The target is a protein from Cyanophyceae (cyanobacteria) that contains an L,D-transpeptidase catalytic domain, and the sequence used here may be just one domain of it. The binding site spans several strands and their neighbouring loops, with a mix of hydrophobic side chains, charged groups and accessible backbone.

Target sequence: MVSAEVPVAVESPSPPVEPPPTATQQQSTVRLEVSLSNREVTVYNGTAPAQTYPIAIGRAGHETPVGTFEIQQMRQNPTWIHPVTDERFKGGTPGNPLGTRWIGFWTDGRNWIGFHGTPEPGSVGQAISHGCLRMHNQDVEELFEQVEMGTLVTVVD

The starting design was a 64-residue minibinder: QNNLDGMIISRNGNYLRFQWEEDGEDIFASIDLDEFLEKGSPKLKARWEELRKKYPDYFAEFLK

Computed backbone of the complex, before any changes:
């Protein structure tokens, strides 16, 4: 006969428990925060920052808008057509200024702003664009896999 | 909306952006407005004029 108590773990979780380190999150809980002053975008999983990437931002006179927006367009390897010569450039090639991904999140009915890659990695981190947020191609490819249509994008100074 | 018969035409200051689809492929182009009006390719300018005639109210506001 076993006289010992079978039990057992006598530990009870007590409130307040520290939250577990970064819970696994589905894409629907992801949001983005763009810091124009730091020239970075941060991926948040719920309340926890997960990844931070450098970005180029809009130059003076072409400022990237501040506010909270939703992703409305996502395109892999967008084709670029030179508007004077009609020459076509596949996504990710040197002649294509969009690099490998397009993620659009803001429009006022006259303009579109979004994240995209670049054939010019030296431009990342600079305030040189016409308002879009340039990323290294690898970074925007990673970002693209973490977001979805409707993901919130908050742009702050 | 700025989607005009399958072409999105948008503008930031003097900078134009075109977006449309051909055979399942997403197509982008961009150029300064003044440069486009002077030097734009015949194909893209023809489409621009076609849309401008069809959507005169959009282009009246757009070109302000």
């Amino acid at each position: 006969m076993v006289s010992a108590e079978v039990p057992v773990a006598v530990e009870s979780p007590s409130p307040p428990v520290e939250p577990p380190p970064t819970a696994t999150q589905q894409q629907s809980t992801v949001r983005l925060e763009v810091s124009l002053s730091n020239r970075e975008v941060t991926v948040y999983n719920g309340t926890a920052p997960a990844q931070t990437y450098p970005i180029a931002i809009g130059r003076a006179g072409h400022e990237t808008p501040v506010g909270t927006f939703e992703i409305q367009q996502m395109r892999q390897n967008p084709t670029w057509i030179h508007p004077v010569t009609d020459e076509r450039f596949k996504g990710g090639t040197p002649g294509n200024p969009l690099g490998t991904r397009w993620i659009g999140f803001w429009t006022d009915g006259r303009n579109w702003i979004g994240f995209h890659g670049t054939p010019e990695p030296g431009s990342v981190g600079q305030a040189i664009s016409h308002g879009c947020l340039r990323m290294h191609n690898q970074d925007v490819e990673e970002l693209f896999e973490q977001v979805e249509m409707g993901t919130l994008v908050t742009v702050v100074d | 909306q700025n989607n005009l018969d399958g072409m999105i035409i948008s503008r930031n200051g003097n900078y134009l952006r075109f977006q449309w689809e051909e055979d399942g492929e997403d197509i982008f182009a961009s150029i300064d407005l003044d440069e486009f009006l002077e030097k734009g390719s015949p194909k893209l300018k023809a489409r621009w004029e076609e849309l401008r005639k069809k959507y005169p109210d959009y282009f009246a506001e757009f070109l302000k």

None of these binders was made or assayed, so every structure and outcome below is a prediction. A script chose the substitutions and applied each set to the running best, which at first was the starting design. Substitutions always refer to the binder.

## Candidate 1: I8L/S10Q/Q19Y

I8L/S10Q/Q19Y ranked far lower than the starting design and was dropped. On the binder's first strand, L8 and Q10 both rested against target W112, which I8 had only grazed, but the contacts of S10 with target R110 and N111 disappeared. On the second strand, Q19 had hydrogen bonded to target Q73, whereas Y19 merely brushed target R75. Binder R17 also shifted from target W102 to N111. The losses may have outweighed the added tryptophan contact, though no single substitution can be blamed.

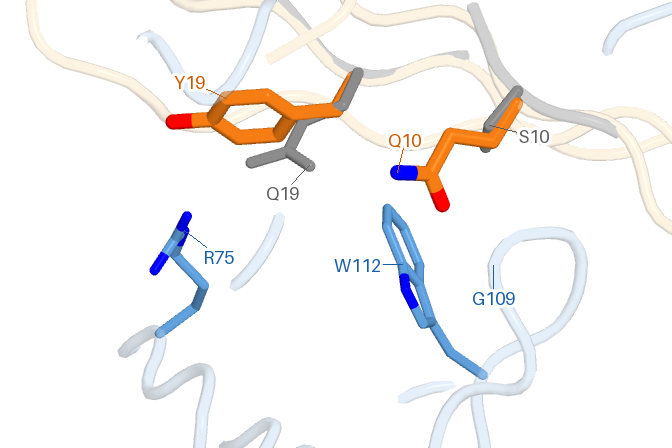
S10Q and Q19Y near target R75, G109 and W112, with the old binder laid onto the new pose, old side chains in gray, new ones in orange and target residues in blue. In every panel, a dashed line is a polar contact in that particular model; the text follows the consensus of the predictions, so the two can differ.

## Candidate 2: N12D/L44K

With N12D/L44K, the design was far less likely to bind, by the model. Binder N12, on the first strand, had touched target N111 and hydrogen bonded to the backbone of target H130, while L44, on the second helix, had covered target P83. The variant could not be placed reliably, so only the old contacts offer clues. Aspartate lacks asparagine's side-chain hydrogen bond donor, and lysine brings charge to a nonpolar contact, so either could have hurt.

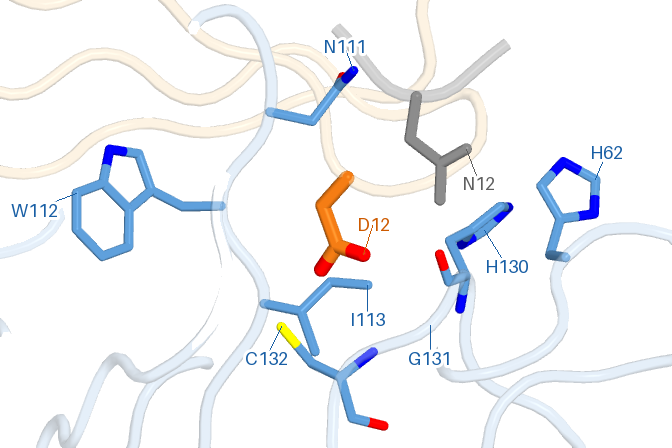
N12D among target residues including H62, N111, H130 and C132.

## Candidate 3: I31F/L44M

I31F/L44M scored far below the starting design, which remained the running best. Binder I31, on the third strand, and L44, on the second helix, had both leaned on target P83, and the model found no convincing arrangement once they were replaced. Both new side chains were hydrophobic, which suggests that shape matters around this proline and that nonpolar character alone is not enough.

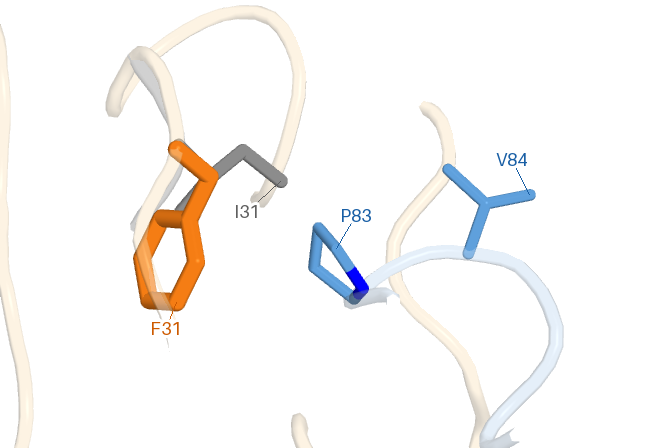
I31F beside target P83 and V84.

## Candidate 4: D26E/F62D

Predicted affinity was lower for D26E/F62D, and the pair was not kept. On the third strand, E26 preserved the salt bridge that D26 had made with target R75 but lost the backbone hydrogen bond to target T79. On the third helix, D62 formed a salt bridge and a backbone hydrogen bond with target R110, which F62 had hardly reached.

Elsewhere, binder S10 traded its contact with target N111 for a bond to the R110 backbone, binder R17 left target W102, and binder Q19 lost its bond to target Q73. The new charge pair apparently did not pay for these disturbances.

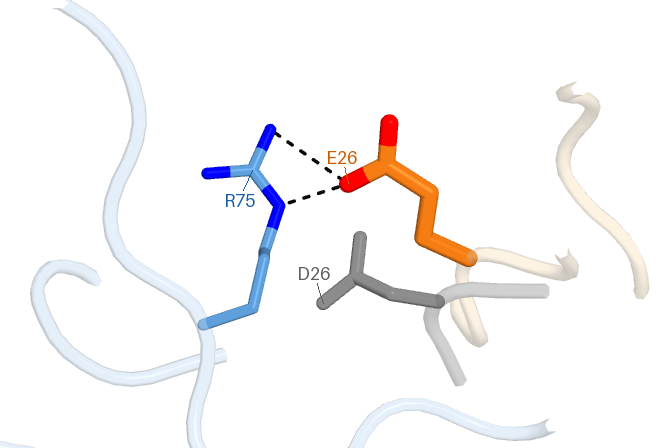
D26E next to target R75.

## Candidate 5: I8M

I8M ranked higher than the starting design and became the running best. On the first strand, I8 had only skimmed target Q73 and W112, while M8 settled against W112. Binder S10 gained contact with the same tryptophan, although binder D26 lost its backbone bond to target T79. Methionine is longer and more flexible than isoleucine, which probably let it reach the indole ring. L8 had also reached it in candidate 1, but the accompanying substitutions obscured its effect.

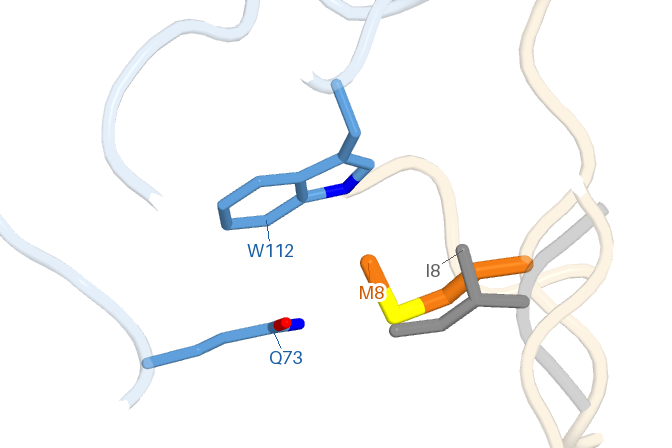
I8M with target Q73 and W112.

## Candidate 6: I27K/S30F

I27K/S30F was predicted to diminish binding sharply, leaving the I8M design as the running best. Both positions lie on the third strand. K27 lay against target T79 and I81, as I27 had, and F30 replaced the serine's hydrogen bond to target W80 with nonpolar contacts to W80, P97 and L98.

Meanwhile, binder S10 slipped from target W112 to R110, binder E22 lost its salt bridge to target R88, and binder S41 lost a hydrogen bond to target D86. The local packing looked reasonable, so the cost may have come from these wider shifts.

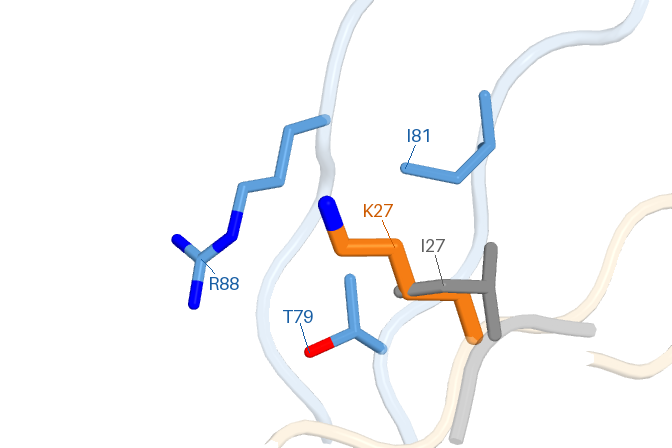
I27K near target T79, I81 and R88.

## Candidate 7: Q19M/I27K/S30F

Q19M/I27K/S30F scored above the running best, and all three substitutions were carried forward. M19, on the second strand, gave up the glutamine's hydrogen bond to target Q73 and pressed against target W112. K27 again retained target T79 and I81, while F30 now met target W80, L98 and W102. Binder M8 also reached target W106, binder A29 reached target P83, and binder D26 regained its backbone bond to target T79.

The only difference from candidate 6 was Q19M, so it accounted for the reversal in this background. A plausible reading is that methionine joined M8 and F30 in a more continuous nonpolar surface over the target's tryptophans. The salt bridge from binder E22 to target R88 was missing here too, so it appeared dispensable.

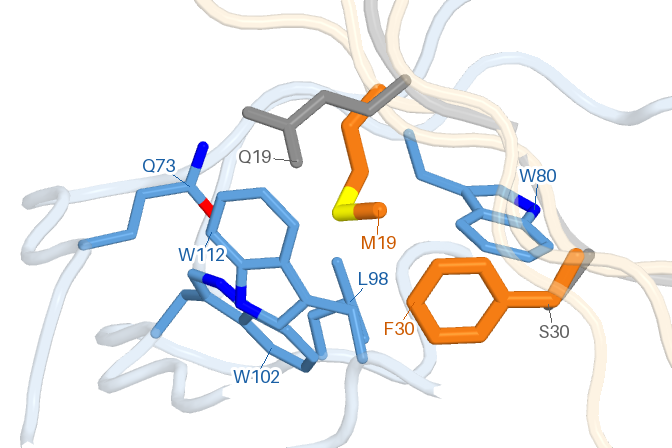
S30F and Q19M with target Q73, W80, L98, W102 and W112.

## Candidate 8: Q1Y/R11W/E61R

Predicted affinity was much lower with Q1Y/R11W/E61R, which was discarded. At the binder's N-terminus, Y1 hydrogen bonded to target R75, where Q1 had made only glancing contact with target W106 and G109. On the first strand, W11 kept the backbone pairing of R11 with target R110 and added a backbone bond to target N111.

On the third helix, however, E61 had held target R110 through a salt bridge and a backbone hydrogen bond, and R61 scarcely met it. Turning an attractive charge pair into a repulsive one is a likely cost, although it was not tested alone.

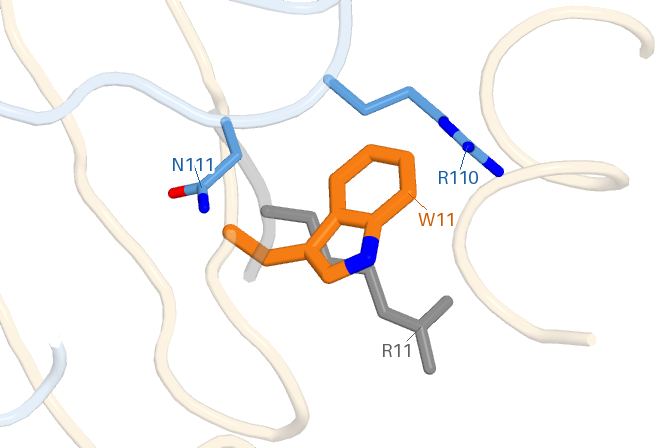
R11W alongside target R110 and N111.

## Candidate 9: Q1M/S10W/K39R

Q1M/S10W/K39R ranked far lower than the running best. Binder position 1 stayed marginal to the interface, and R39, on the first helix, touched target V84 just as K39 had. W10 spread across target R110, N111 and W112 but lacked the serine's hydrogen bond to the W112 backbone. Binder M8 came away from target W106, binder M19 from target W112, and binder R17 from the backbone of target H130. This pattern suggests that the bulky tryptophan crowded its neighbours, though the other substitutions may have contributed.

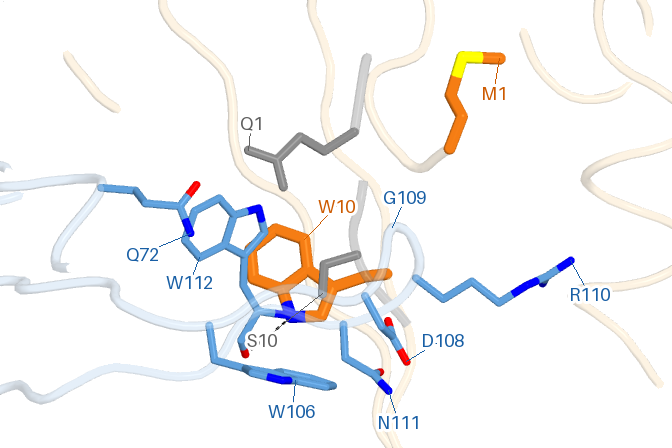
S10W and Q1M near target residues including W106, G109, R110, N111 and W112.

## Candidate 10: N12H/Y15S/E25W

By the model, N12H/Y15S/E25W was much less likely to bind, and it was set aside. In the running best, binder N12 and Y15, on the first and second strands, both engaged target H130, and E25, on the third, formed a salt bridge with target R88. No dependable complex emerged for the variant. Histidine alters hydrogen bond geometry, serine removes an aromatic surface and tryptophan removes a negative charge, and any of these could have mattered.

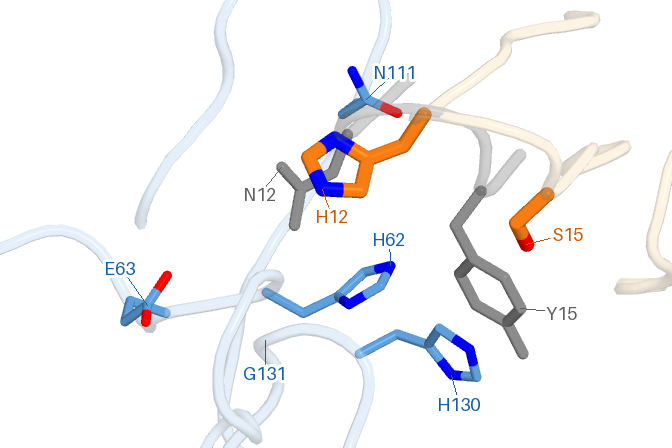
N12H and Y15S with target H62, E63, N111, H130 and G131.

## Candidate 11: R11E

R11E alone scored far below the running best. Binder R11 had paired with target R110 through the backbone, and the variant's position on the target was left uncertain. Glutamate could in principle make the same bond, as tryptophan did in candidate 8, so the contacts do not explain the result. Repulsion from nearby target D108 or an effect on the binder's own fold is possible.

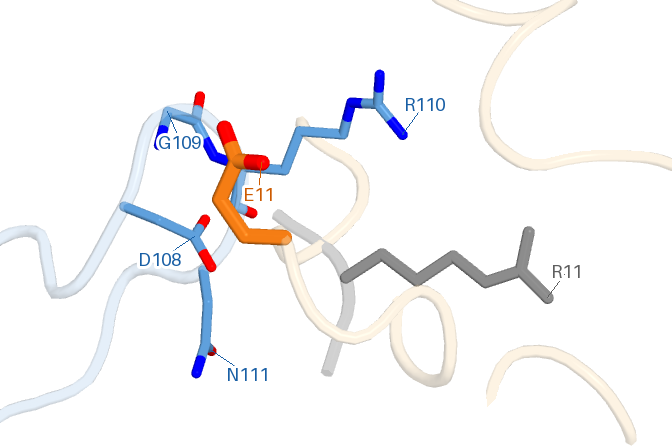
R11E laid onto the earlier design's pose, near target D108, G109, R110 and N111.

## Candidate 12: K27M

K27M was predicted to diminish binding greatly, so lysine stayed. M27 touched target T79 and I81, just as K27 had. Along the same strand, binder F28 lost contact with target W80, binder A29 moved from target P83 to I81, and binder E25 gained a hydrogen bond to target T79. The strand may have sat a little differently, but these modest shifts do not fully explain so large a drop.

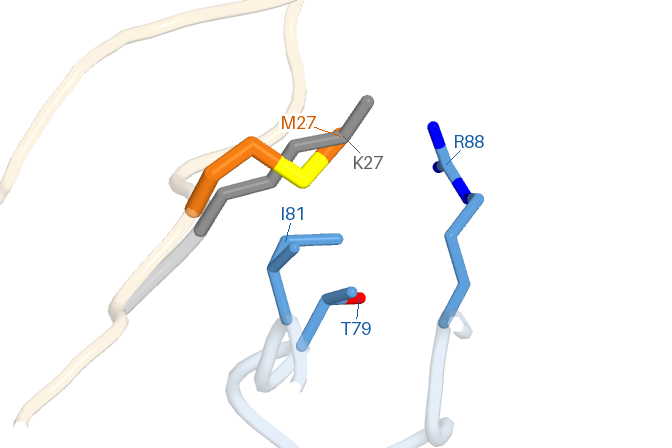
K27M beside target T79, I81 and R88.

## Candidate 13: K27V

K27V ranked lower than the running best and was not retained. Valine also preserved the contacts with target T79 and I81, and binder E22 recovered its salt bridge to target R88. As with methionine, though, binder F28 lost target W80 and binder A29 lost target P83. The backbone bond from binder D26 to target T79 went as well. In this background, lysine may have helped seat the strand, with its aliphatic stem against the target and its charged tip in water.

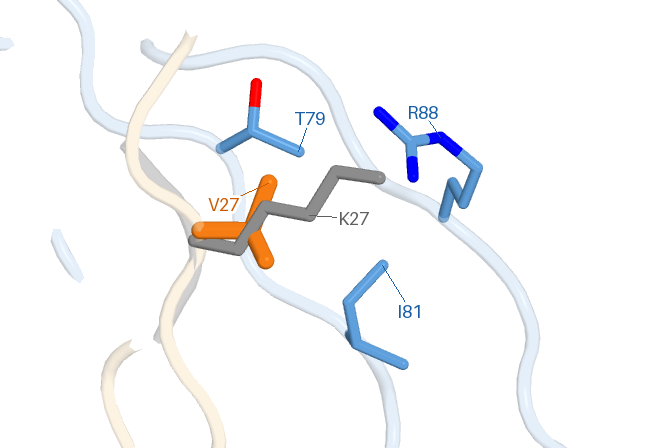
K27V beside target T79, I81 and R88.

## Candidate 14: R17Y/S41R

For R17Y/S41R, predicted affinity was far lower than for the running best. From the second strand, R17 had hydrogen bonded to target N111 and the backbones of W112 and H130, while touching C132. Y17 kept the H130 bond and the C132 contact and lay against W112, but lost the other hydrogen bonds.

In the loop before the second helix, R41 preserved the serine's backbone pairing with target P83 and added a salt bridge to target D86. That gain may have been outweighed by the loss of R17's hydrogen bond network and by a looser third strand, where binder F28 lost target W80 and binder F30 lost target W102.

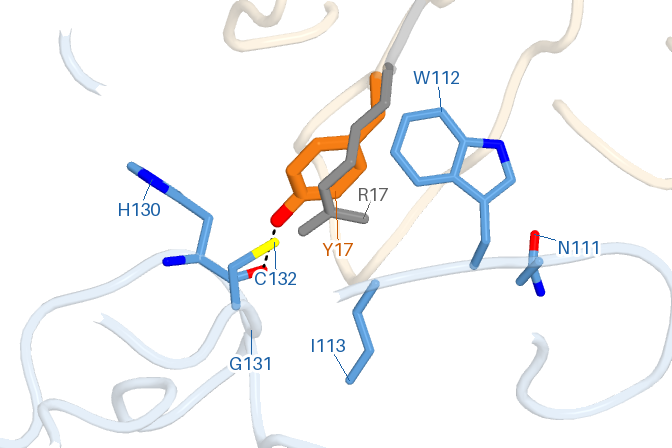
R17Y among target residues including N111, W112, H130 and C132.

## Candidate 15: M8N

M8N made the design far less likely to bind, by the model, and methionine was kept. Binder M8 had lain against target W106 and W112, whereas N8 only grazed W112. Binder S10 also lost both its packing and its hydrogen bond with that tryptophan. A short polar amide seems a poor match for this aromatic patch, consistent with the benefit of extra nonpolar reach in candidate 5.

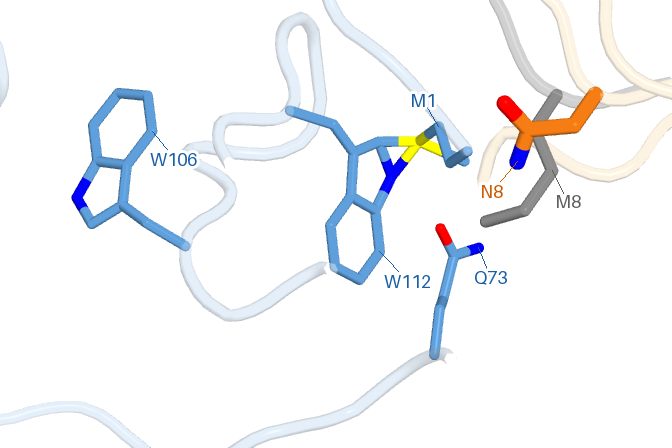
M8N with target M1, Q73, W106 and W112.

## Candidate 16: E50R/Y58F

E50R/Y58F was predicted to boost binding and became the running best. Binder position 50 lies on the second helix and position 58 on the third, and neither had a persistent target contact just before or after the change. The interface therefore does not explain the gain. Better packing or charge balance within the binder is conceivable, but neither substitution was tested separately.

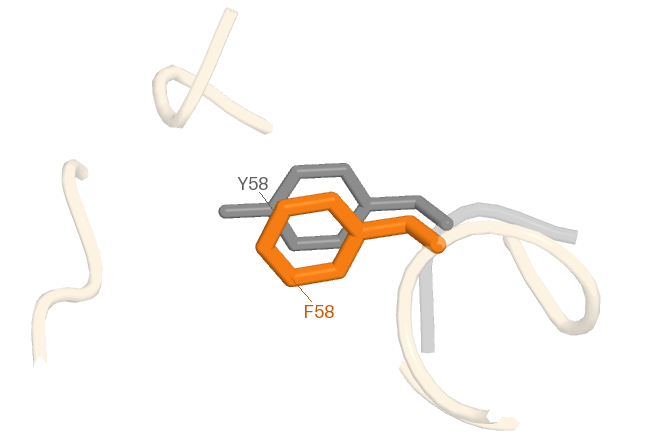
Y58F, with no target residue close enough to be drawn.

## Candidate 17: F28M/K39M

F28M/K39M scored far below the running best and was rejected. Binder F28, on the third strand, had nestled among target P78, W80, L98 and W102 while its backbone paired with target T79 and I81. Binder K39 had touched target V84. The model could not settle on a binding mode for the variant. Removing the aromatic ring from that pocket seems the likelier cause, but K39M cannot be excluded.

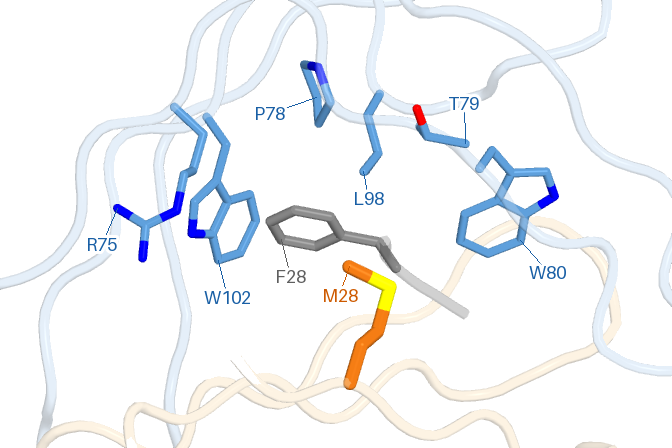
F28M laid onto the earlier design's pose, with target R75, P78, T79, W80, L98 and W102.

## The overall best and what the predictions favor

The overall best was candidate 16, carrying I8M/Q19M/I27K/S30F/E50R/Y58F. It ranked far higher than the starting design, and its interface was predicted with confidence.

Final sequence: QNNLDGMMISRNGNYLRFMWEEDGEDKFAFIDLDEFLEKGSPKLKARWERLRKKYPDFFAEFLK

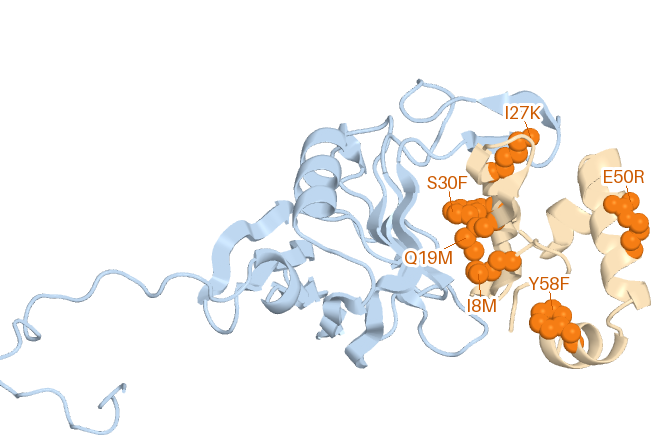
The whole final complex, with the target in pale blue, the binder in pale orange and the side chains that differ from the start as orange spheres.

The predictions favored a binder whose third strand paired with the backbone of target T79 and I81, with aromatic F28 and F30 over target W80, L98 and W102, although neither ring was tested alone. At binder position 27, lysine outranked methionine and valine. The clearest gains came from long, flexible, nonpolar side chains at binder positions 8 and 19, both against target W112.

Around that core, the favored design kept a small S10, an amide at N12, an aromatic Y15 and the hydrogen bond donors of R17, facing target N111, W112 and H130. Acidic binder E25 and D26 matched target R88 and R75, binder E61 sat by target R110, and aliphatic binder I31 and L44 covered target P83. Support for these positions came from combined substitutions, so it is less direct.

The predictions argued against a short polar residue at binder position 8 and glutamate at 11, and more tentatively against bulk at 10, positive charge at 61 and reshaping the contacts around target P83. Candidates that added a salt bridge still ranked lower when existing packing and backbone pairing were lost along the way.